The starting design is a 71-residue helical minibinder, and it has no settled place on its target, an ester cyclase from Alphaproteobacteria (the sequence may be one domain of the protein). Every structure and binding effect here is a computed estimate, plausible but never measured.

Target sequence: MTLSREAMDRKMDQHFGYEARDDIVGWPLGPSHGREGARPFYEALFGDLKDGEVRCLRRLYGEDFLVDDSLWRGHAPGRPFGIEGQGRPLEFRLLHVVEFDGGGDIRRENVWVDLAAIQAQLT

Starting binder sequence: MSEAFKELLEQNKENVQEQVEYFGLDEEQMEDLAEMVLRNNKELLRLMMEELGLEDPDEAVEEFIREVKES

Co-folded model of the target and the binder:
């Protein structure tokens, strides 16, 4: 069953890939770590951040997937990627490629994080 | 080209190509994804402009798309 764009939008607005997933593919980073590190890296990253707001810049839709290009803005009280945040304001782009299963749940998520922008703001 | 630039370019190019193969993206979808990936990596975008002598980010996007297609 193919999801409507509105259903995909609602799911993305509520959650980003914390449903059952088979794997995580790709980190378009400089420096990039490839597909193997995306999930633990992503979860660790947002564990070090606070007061985040996400603004969708644009979306592209496939039959059973979407691409979401968003801007995250908030603060870094922890140590994102091991870099001391000191509670400083932080802004960076997020790019997600999300595949949905036939039931409308997220099956797979690929995440690109602009690590260079994070490093530049915190060092 | 510096080694850091070459490595960053290759890695991001390969990441886009993997999505193209996995989802079966058509050319328009591939071009849109490549643009979004490059604009999401400001360091690579900056390096492409500096190393290739480009003044317009849109030129860097066109070059990155060409790189993705050529491999």
């Amino acid at each position: 069953m193919t999801l409507s764009r509105e259903a995909m939008d609602r799911k993305m607005d509520q959650h980003f890939g914390y449903e059952a997933r088979d794997d995580i593919v790709g980190w378009p980073l400089g420096p990039s770590h490839g597909r193997e590190g995306a999930r633990p890296f992503y979860e660790a990253l947002f564990g070090d951040l606070k007061d985040g707001e996400v603004r969708c810049l644009r979306r592209l839709y496939g039959e059973d997937f979407l691409v979401d290009d968003s801007l995250w803005r908030g603060h870094a009280p922890g140590r994102p990627f091991g870099i001391e945040g000191q509670g400083r304001p932080l802004e960076f782009r997020l790019l997600h490629v999300v595949e949905f299963d036939g039931g409308g749940d997220i099956r797979r998520e690929n995440v690109w994080v602009d690590l260079a922008a994070i490093q530049a703001q915190l060092t | 080209m510096s080694e850091a630039f070459k490595e960053l370019l290759e890695q991001n190019k390969e990441n886009v190509q993997e999505q193209v193969e996995y989802f079966g993206l058509d050319e328009e979808q591939m071009e849109d994804l490549a643009e979004m990936v490059l604009r999401n990596n400001k360091e690579l975008l900056r390096l492409m402009m500096e190393e290739l002598g480009l003044e317009d980010p849109d030129e860097a996007v066109e070059e990155f798309i060409r790189e993705v297609k050529e491999s």

Each round mutates the binder and compares the result with the current lead, which is initially the starting design.

Problem: In round 1, what comes of changing glutamine 29 to leucine in the binder's second helix?

Solution: Predicted affinity is lower. Leucine trades a polar amide for a hydrocarbon branch, which could pay off if buried against the target. Neither version docks reliably, however, so no contact explains the loss.

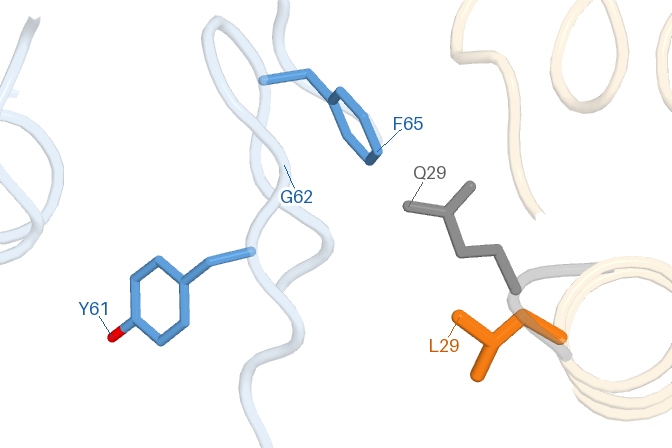
Glutamine 29 to leucine, with the old side chain in gray, the new one in orange, and target residues Tyr61, Gly62 and Phe65 in blue. Throughout, dashed lines are the polar contacts of just the one model drawn; the description keeps to bonds found in a majority of the models.

Problem: Round 2 changes glutamate 35 to alanine in the same helix. What does the small side chain do?

Solution: It is disfavored by the calculation. Alanine suits a helix but gives up a negative charge and the reach to use it. With the binder's placement uncertain before and after, we cannot point to a lost partner.

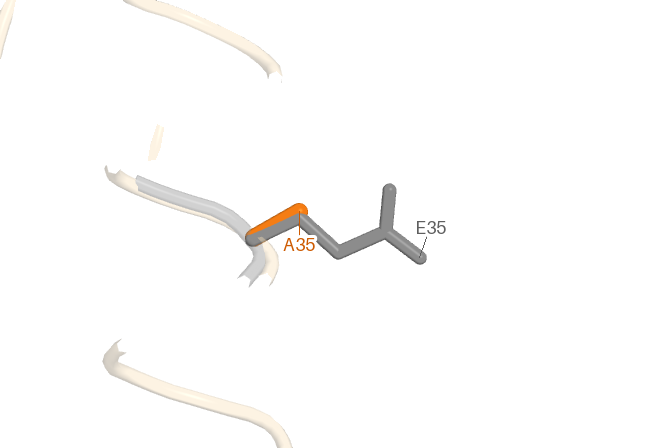
Glutamate 35 to alanine, with the old binder overlaid on the new pose and no target residue near enough to draw.

Problem: How does round 3 fare, with glutamine 11 to asparagine in the first helix and leucine 25 to serine in the following loop?

Solution: The pair underperforms in silico. Asparagine is a poorer helix former than glutamine, and serine removes hydrophobic bulk from the loop. Either could cost something, but the binder remains unsettled and the two effects cannot be separated.

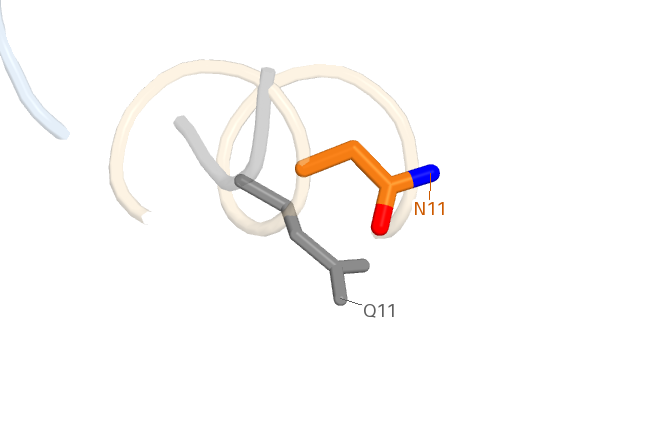
Glutamine 11 to asparagine, with the old binder superimposed on the new pose and no target residue in drawing range.

Problem: Round 4 combines phenylalanine 23 to lysine in the first helix with leucine 33 to isoleucine in the second. What follows?

Solution: The calculation disfavors the combination. An aromatic ring becomes a flexible, positively charged chain, while isoleucine brings a branch closer to the helical backbone. No dependable pose shows which matters.

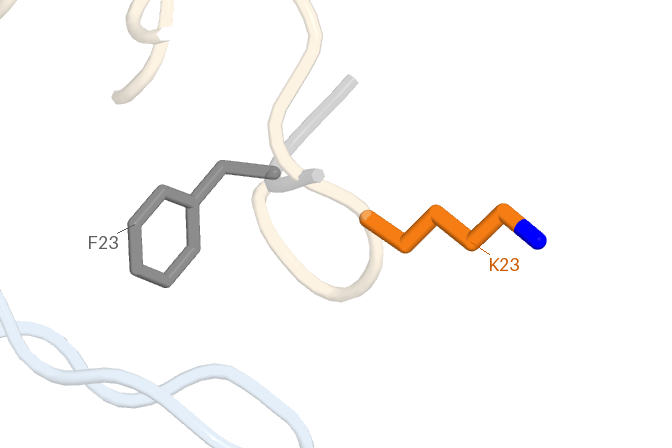
Phenylalanine 23 to lysine, with the old binder overlaid on the new pose and no target residue close enough to show.

Problem: What happens in round 5, when tyrosine 22 to valine is tried in the first helix?

Solution: This design has lower predicted affinity. Valine lacks both the ring and the hydroxyl, and it is less comfortable in a helix. These are possible costs only, since the docking stays ambiguous.

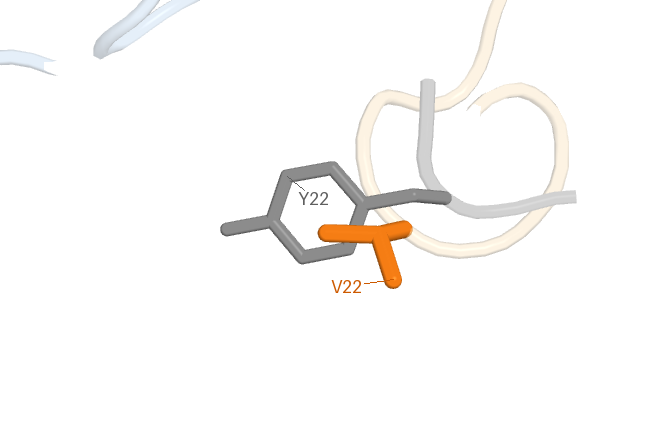
Tyrosine 22 to valine, with the old binder aligned to the new pose and no target residue near enough to draw.

Problem: Round 6 makes glutamine 29 to glutamate and leucine 33 to glutamine. How does a more polar second helix compare?

Solution: It underperforms the current lead in silico. The mutations add charge to an already acidic stretch and remove a side chain that might help the helices pack together. There are no trustworthy target contacts to test either idea against.

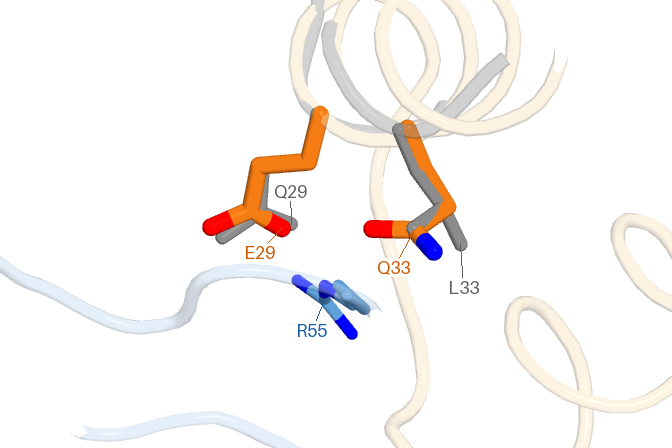
Glutamine 29 to glutamate and leucine 33 to glutamine, with the old binder overlaid on the new pose and target Arg55 shown.

Problem: In round 7, what is the effect of methionine 36 to tyrosine in the second helix?

Solution: Predicted affinity falls. Methionine can bend to fit its surroundings, whereas tyrosine needs room for a rigid ring. Lost adaptability is a possible reason, though neither design finds a convincing position.

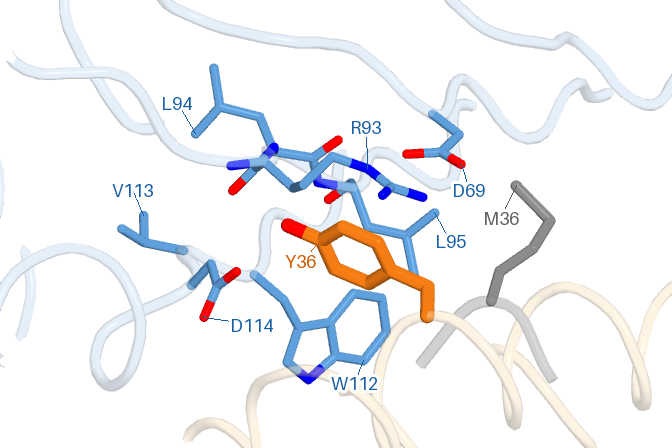
Methionine 36 to tyrosine, with target residues including Asp69, Arg93, Leu95 and Trp112.

Problem: Round 8 returns to the first helix with tyrosine 22 to tryptophan. What does a larger ring do?

Solution: Tryptophan is disfavored by the calculation. Both a smaller and a larger replacement have now lost to tyrosine, suggesting that its shape or hydroxyl matters. The unresolved poses cannot tell us which.

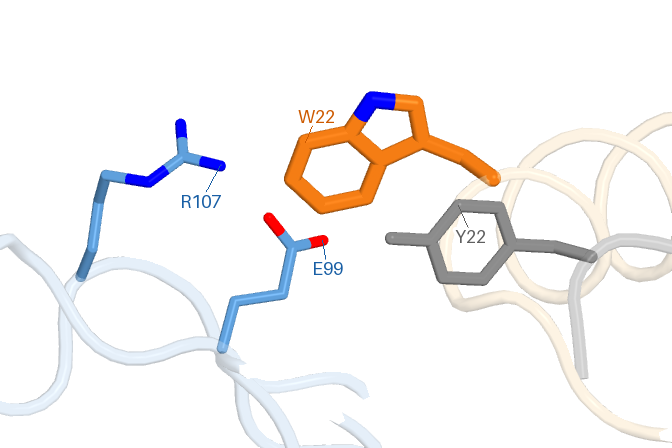
Tyrosine 22 to tryptophan, with the old binder superimposed on the new pose and target Glu99 and Arg107 shown.

Problem: And methionine 36 to histidine, in round 9?

Solution: The variant underperforms in silico. Histidine is smaller than tyrosine, but it too puts a ring with polar atoms where a flexible, nonpolar chain stood. We can tentatively infer a preference for methionine's character, still without a firm pose.

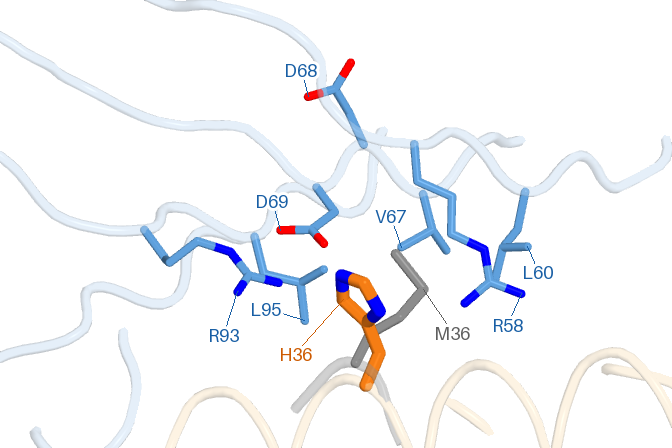
Methionine 36 to histidine, with target residues including Arg58, Leu60, Val67, Asp69 and Leu95.

Problem: Round 10 alters the first helix with asparagine 12 to leucine and phenylalanine 23 to leucine. How does it compare?

Solution: Predicted affinity is about the same. Position 12 gains a good helix former, and position 23 stays hydrophobic without its ring. The effects may be small or may cancel, and the binder still has no clear placement. The current lead stays.

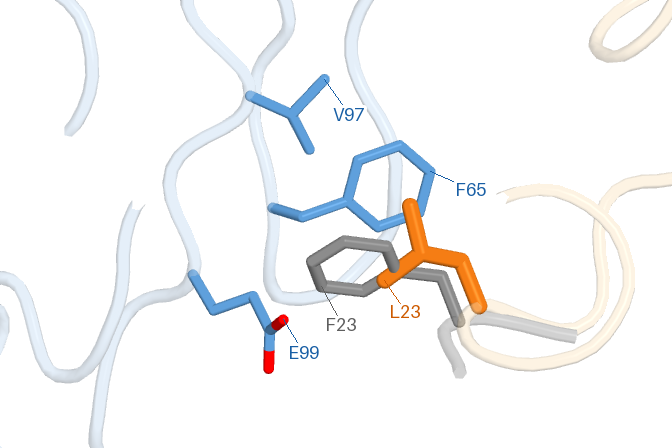
Phenylalanine 23 to leucine, with target Phe65, Val97 and Glu99.

Problem: What about round 11, with glutamine 11 to leucine in the first helix and asparagine 40 to aspartate in the second?

Solution: The calculation has no real preference. One amide becomes hydrocarbon and the other a carboxylate of similar size. A tie between two poorly placed designs says little about either position, and neither mutation is kept.

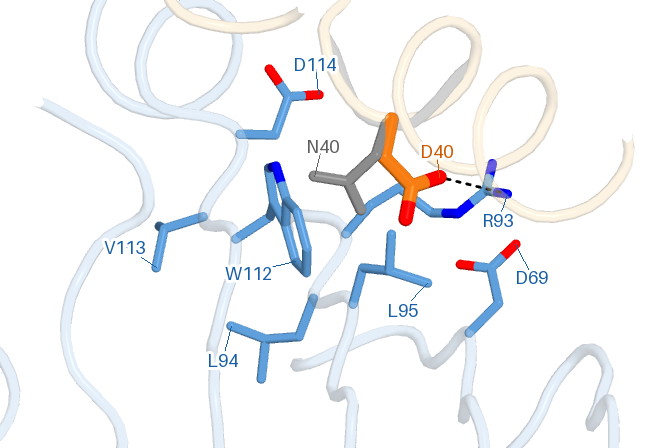
Asparagine 40 to aspartate, with target residues including Arg93, Leu95, Trp112 and Asp114.

Problem: Round 12 changes neighbors in the first helix, glutamate 18 to leucine and glutamine 19 to aspartate. What results?

Solution: Predicted affinity is lower. The negative charge moves one position along, onto a short side chain that suits helices poorly and cannot donate hydrogen bonds as glutamine does. Without reliable contacts, the cause remains open.

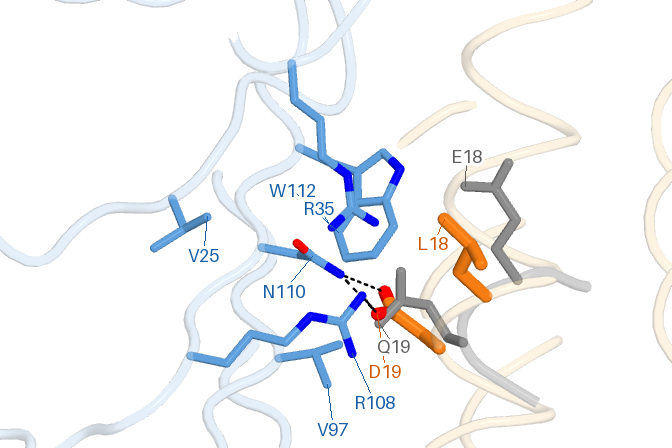
Glutamate 18 to leucine and glutamine 19 to aspartate, with target residues including Val97, Arg108, Asn110 and Trp112.

Problem: In round 13, what comes of leucine 25 to methionine in the loop together with aspartate 32 to glutamate in the second helix?

Solution: The pair outperforms the starting design in silico by a wide margin and becomes the current lead. A well-defined pose appears where there was none. Binder Met25 lies against target Phe65, and binder Glu32 rests on target Leu60.

Both new side chains reach farther than the old ones. Methionine can plausibly mold itself to the aromatic ring, while glutamate's extra methylene offers more nonpolar surface to the leucine and better suits a helix. Since they arrive together, neither earns the credit alone.

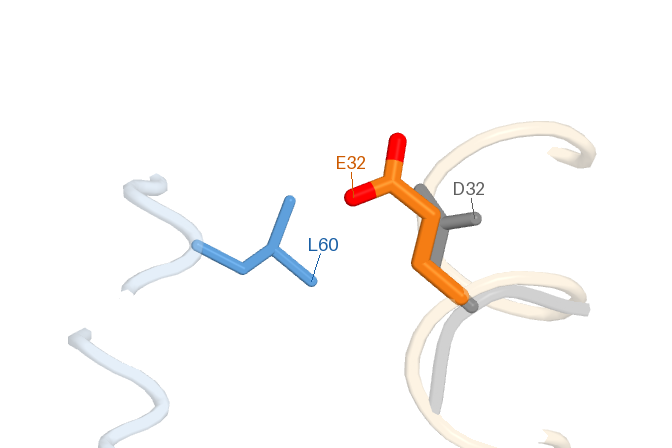
Aspartate 32 to glutamate, with target Leu60.

Problem: Round 14 makes asparagine 15 to glutamine in the first helix. What difference does one methylene make?

Solution: Predicted affinity is higher, and this becomes the current lead. Binder Asn15 only leans on target Trp112, while Gln15 keeps that packing and adds a hydrogen bond to it. The longer chain probably lets the amide reach a suitable geometry.

Contacts also appear elsewhere. Binder Asn40 hydrogen-bonds to the backbone of target Arg93 and touches target Trp112, and binder Lys42 meets target Ala117. Some of the gain may therefore come from the whole binder seating better.

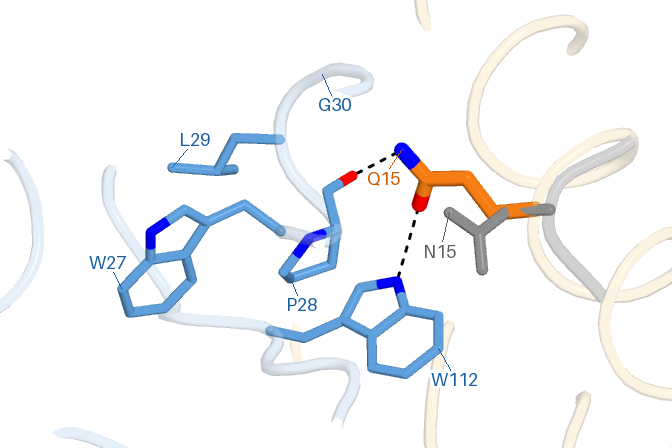
Asparagine 15 to glutamine, with target Trp112 and the stretch from Trp27 to Gly30.

Problem: How does round 15 fare, with methionine 25 to leucine in the loop and methionine 36 to valine in the second helix?

Solution: It is strongly disfavored by the calculation, and the defined pose is lost. In the current lead, binder Met25 covers target Phe65, and binder Met36 nestles among target Arg58, Val67, Asp69 and Leu95. Shorter, branched replacements may be unable to span those distances.

A need for a long, flexible chain at position 36 would also fit the tyrosine and histidine results. Yet position 25 reverts at the same time, so we cannot divide the blame. Both methionines stay.

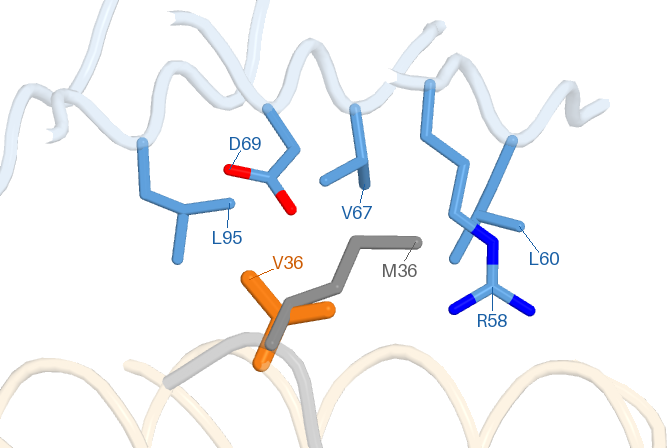
Methionine 36 to valine, with target Arg58, Leu60, Val67, Asp69 and Leu95.

Problem: Round 16 pairs phenylalanine 23 to histidine in the first helix with lysine 42 to serine in the third. What happens?

Solution: The calculation favors this design, which takes over as the current lead. Binder His23 packs against target Phe65, Val97 and Glu99, just as phenylalanine does. A more polar ring may suit a patch that mixes hydrocarbon with an acid.

Binder Ser42 gives up lysine's contact with target Ala117, keeps the hydrogen bond from its own backbone to target Asp114, and adds one from its side chain. A short hydroxyl is well suited to holding a nearby carboxylate. Elsewhere, binder Gln19 gains a hydrogen bond to target Asn110, and binder Arg39 settles against target Arg93. The benefit belongs to the pair, as neither mutation is tested alone.

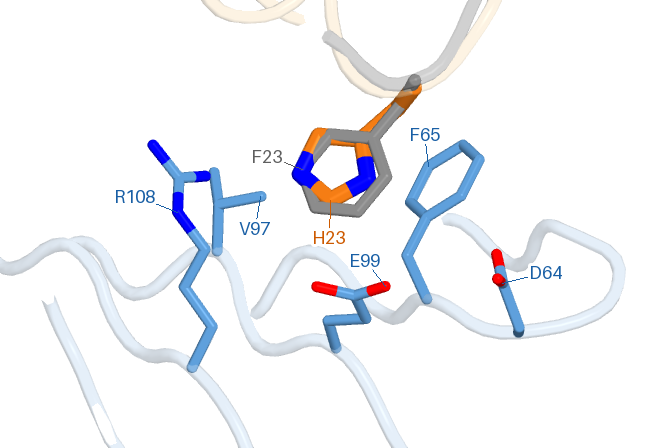
Phenylalanine 23 to histidine, with target residues including Phe65, Val97, Glu99 and Arg108.

Problem: In round 17, what follows from asparagine 12 to methionine in the first helix and arginine 46 to alanine in the third?

Solution: Predicted affinity is essentially unchanged. Neither position touches the target consistently, before or after, which probably explains why adding hydrophobic surface and removing a charge matter so little. The mutations are not carried forward.

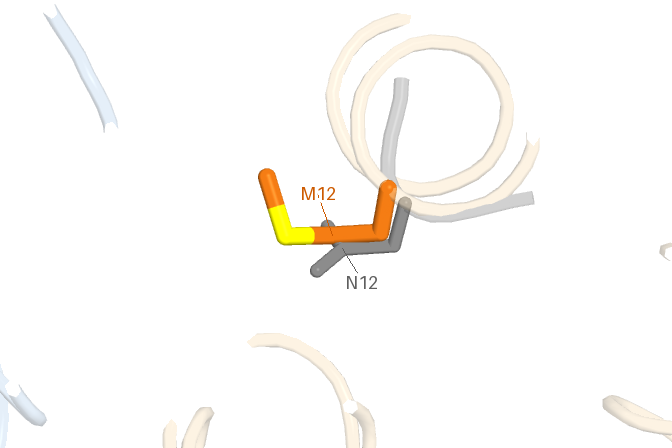
Asparagine 12 to methionine, with no target residue close enough to show.

Problem: Round 18 changes glutamate 50 to lysine in the third helix. What does reversing the charge do?

Solution: The two designs perform about equally in silico. Neither side chain has a lasting partner on the target, so the charge presumably has little to act on there. The current lead stands.

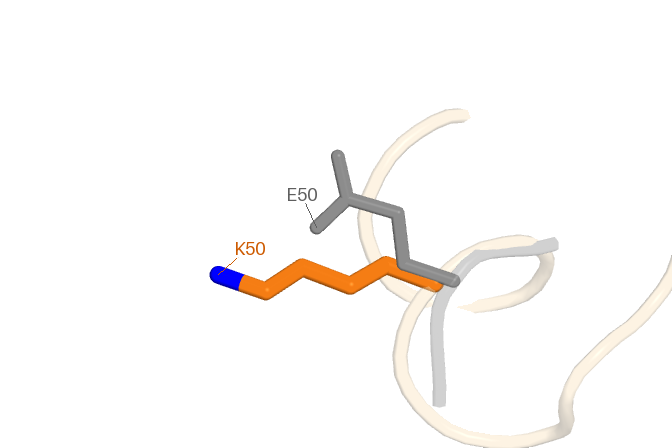
Glutamate 50 to lysine, with no target residue in drawing range.

The best design overall is that of round 16, carrying Gln15, His23, Met25, Glu32 and Ser42. It far outperforms the start in silico and has a confidently modelled interface.

Final binder sequence: MSEAFKELLEQNKEQVQEQVEYHGMDEEQMEELAEMVLRNNSELLRLMMEELGLEDPDEAVEEFIREVKES

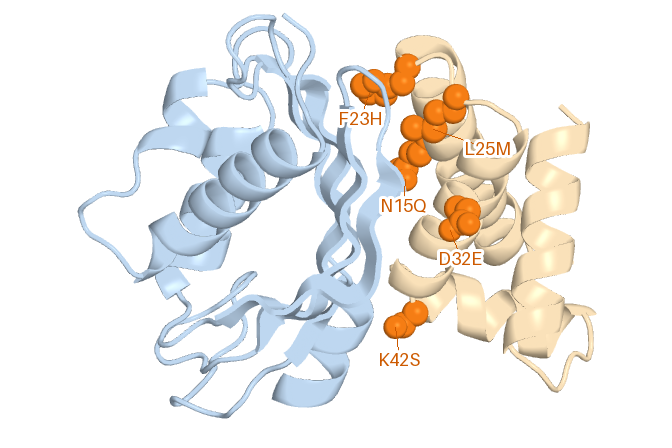
The whole final complex, with the target in pale blue, the binder in pale orange, and side chains that differ from the start as orange spheres.

What does this target want? The predictions favor a binder that covers the nonpolar side chains of its strands and pairs with the polar groups among them. From the first helix, that means long amides, with binder Gln15 hydrogen-bonding to target Trp112 and binder Gln19 to target Asn110. Binder Tyr22 hydrogen-bonds to target Glu99 and lies against target Arg108, while the ring of binder His23 covers target Phe65, Val97 and Glu99.

In the loop and second helix, the predictions favor flexible hydrophobic chains, with binder Met25 on target Phe65 and binder Met36 among target Arg58, Leu60, Asp69 and Leu95. Binder Glu32 and Glu35 both form salt bridges with target Arg58, which may explain the cost of alanine at position 35. Binder Val37 and Asn40 pack against target Leu95 and Trp112, and binder Arg39 and Asn40 against target Arg93. In the third helix, the small hydroxyl of binder Ser42 holds target Asp114.

The calculations argue against rings at binder position 36, valine or tryptophan at 22, leucine at 29, removing the acid at 35, and trading both interface methionines for branched residues. Mutations at binder positions 12, 46 and 50, which have no steady hold on the target, bring no predicted gain.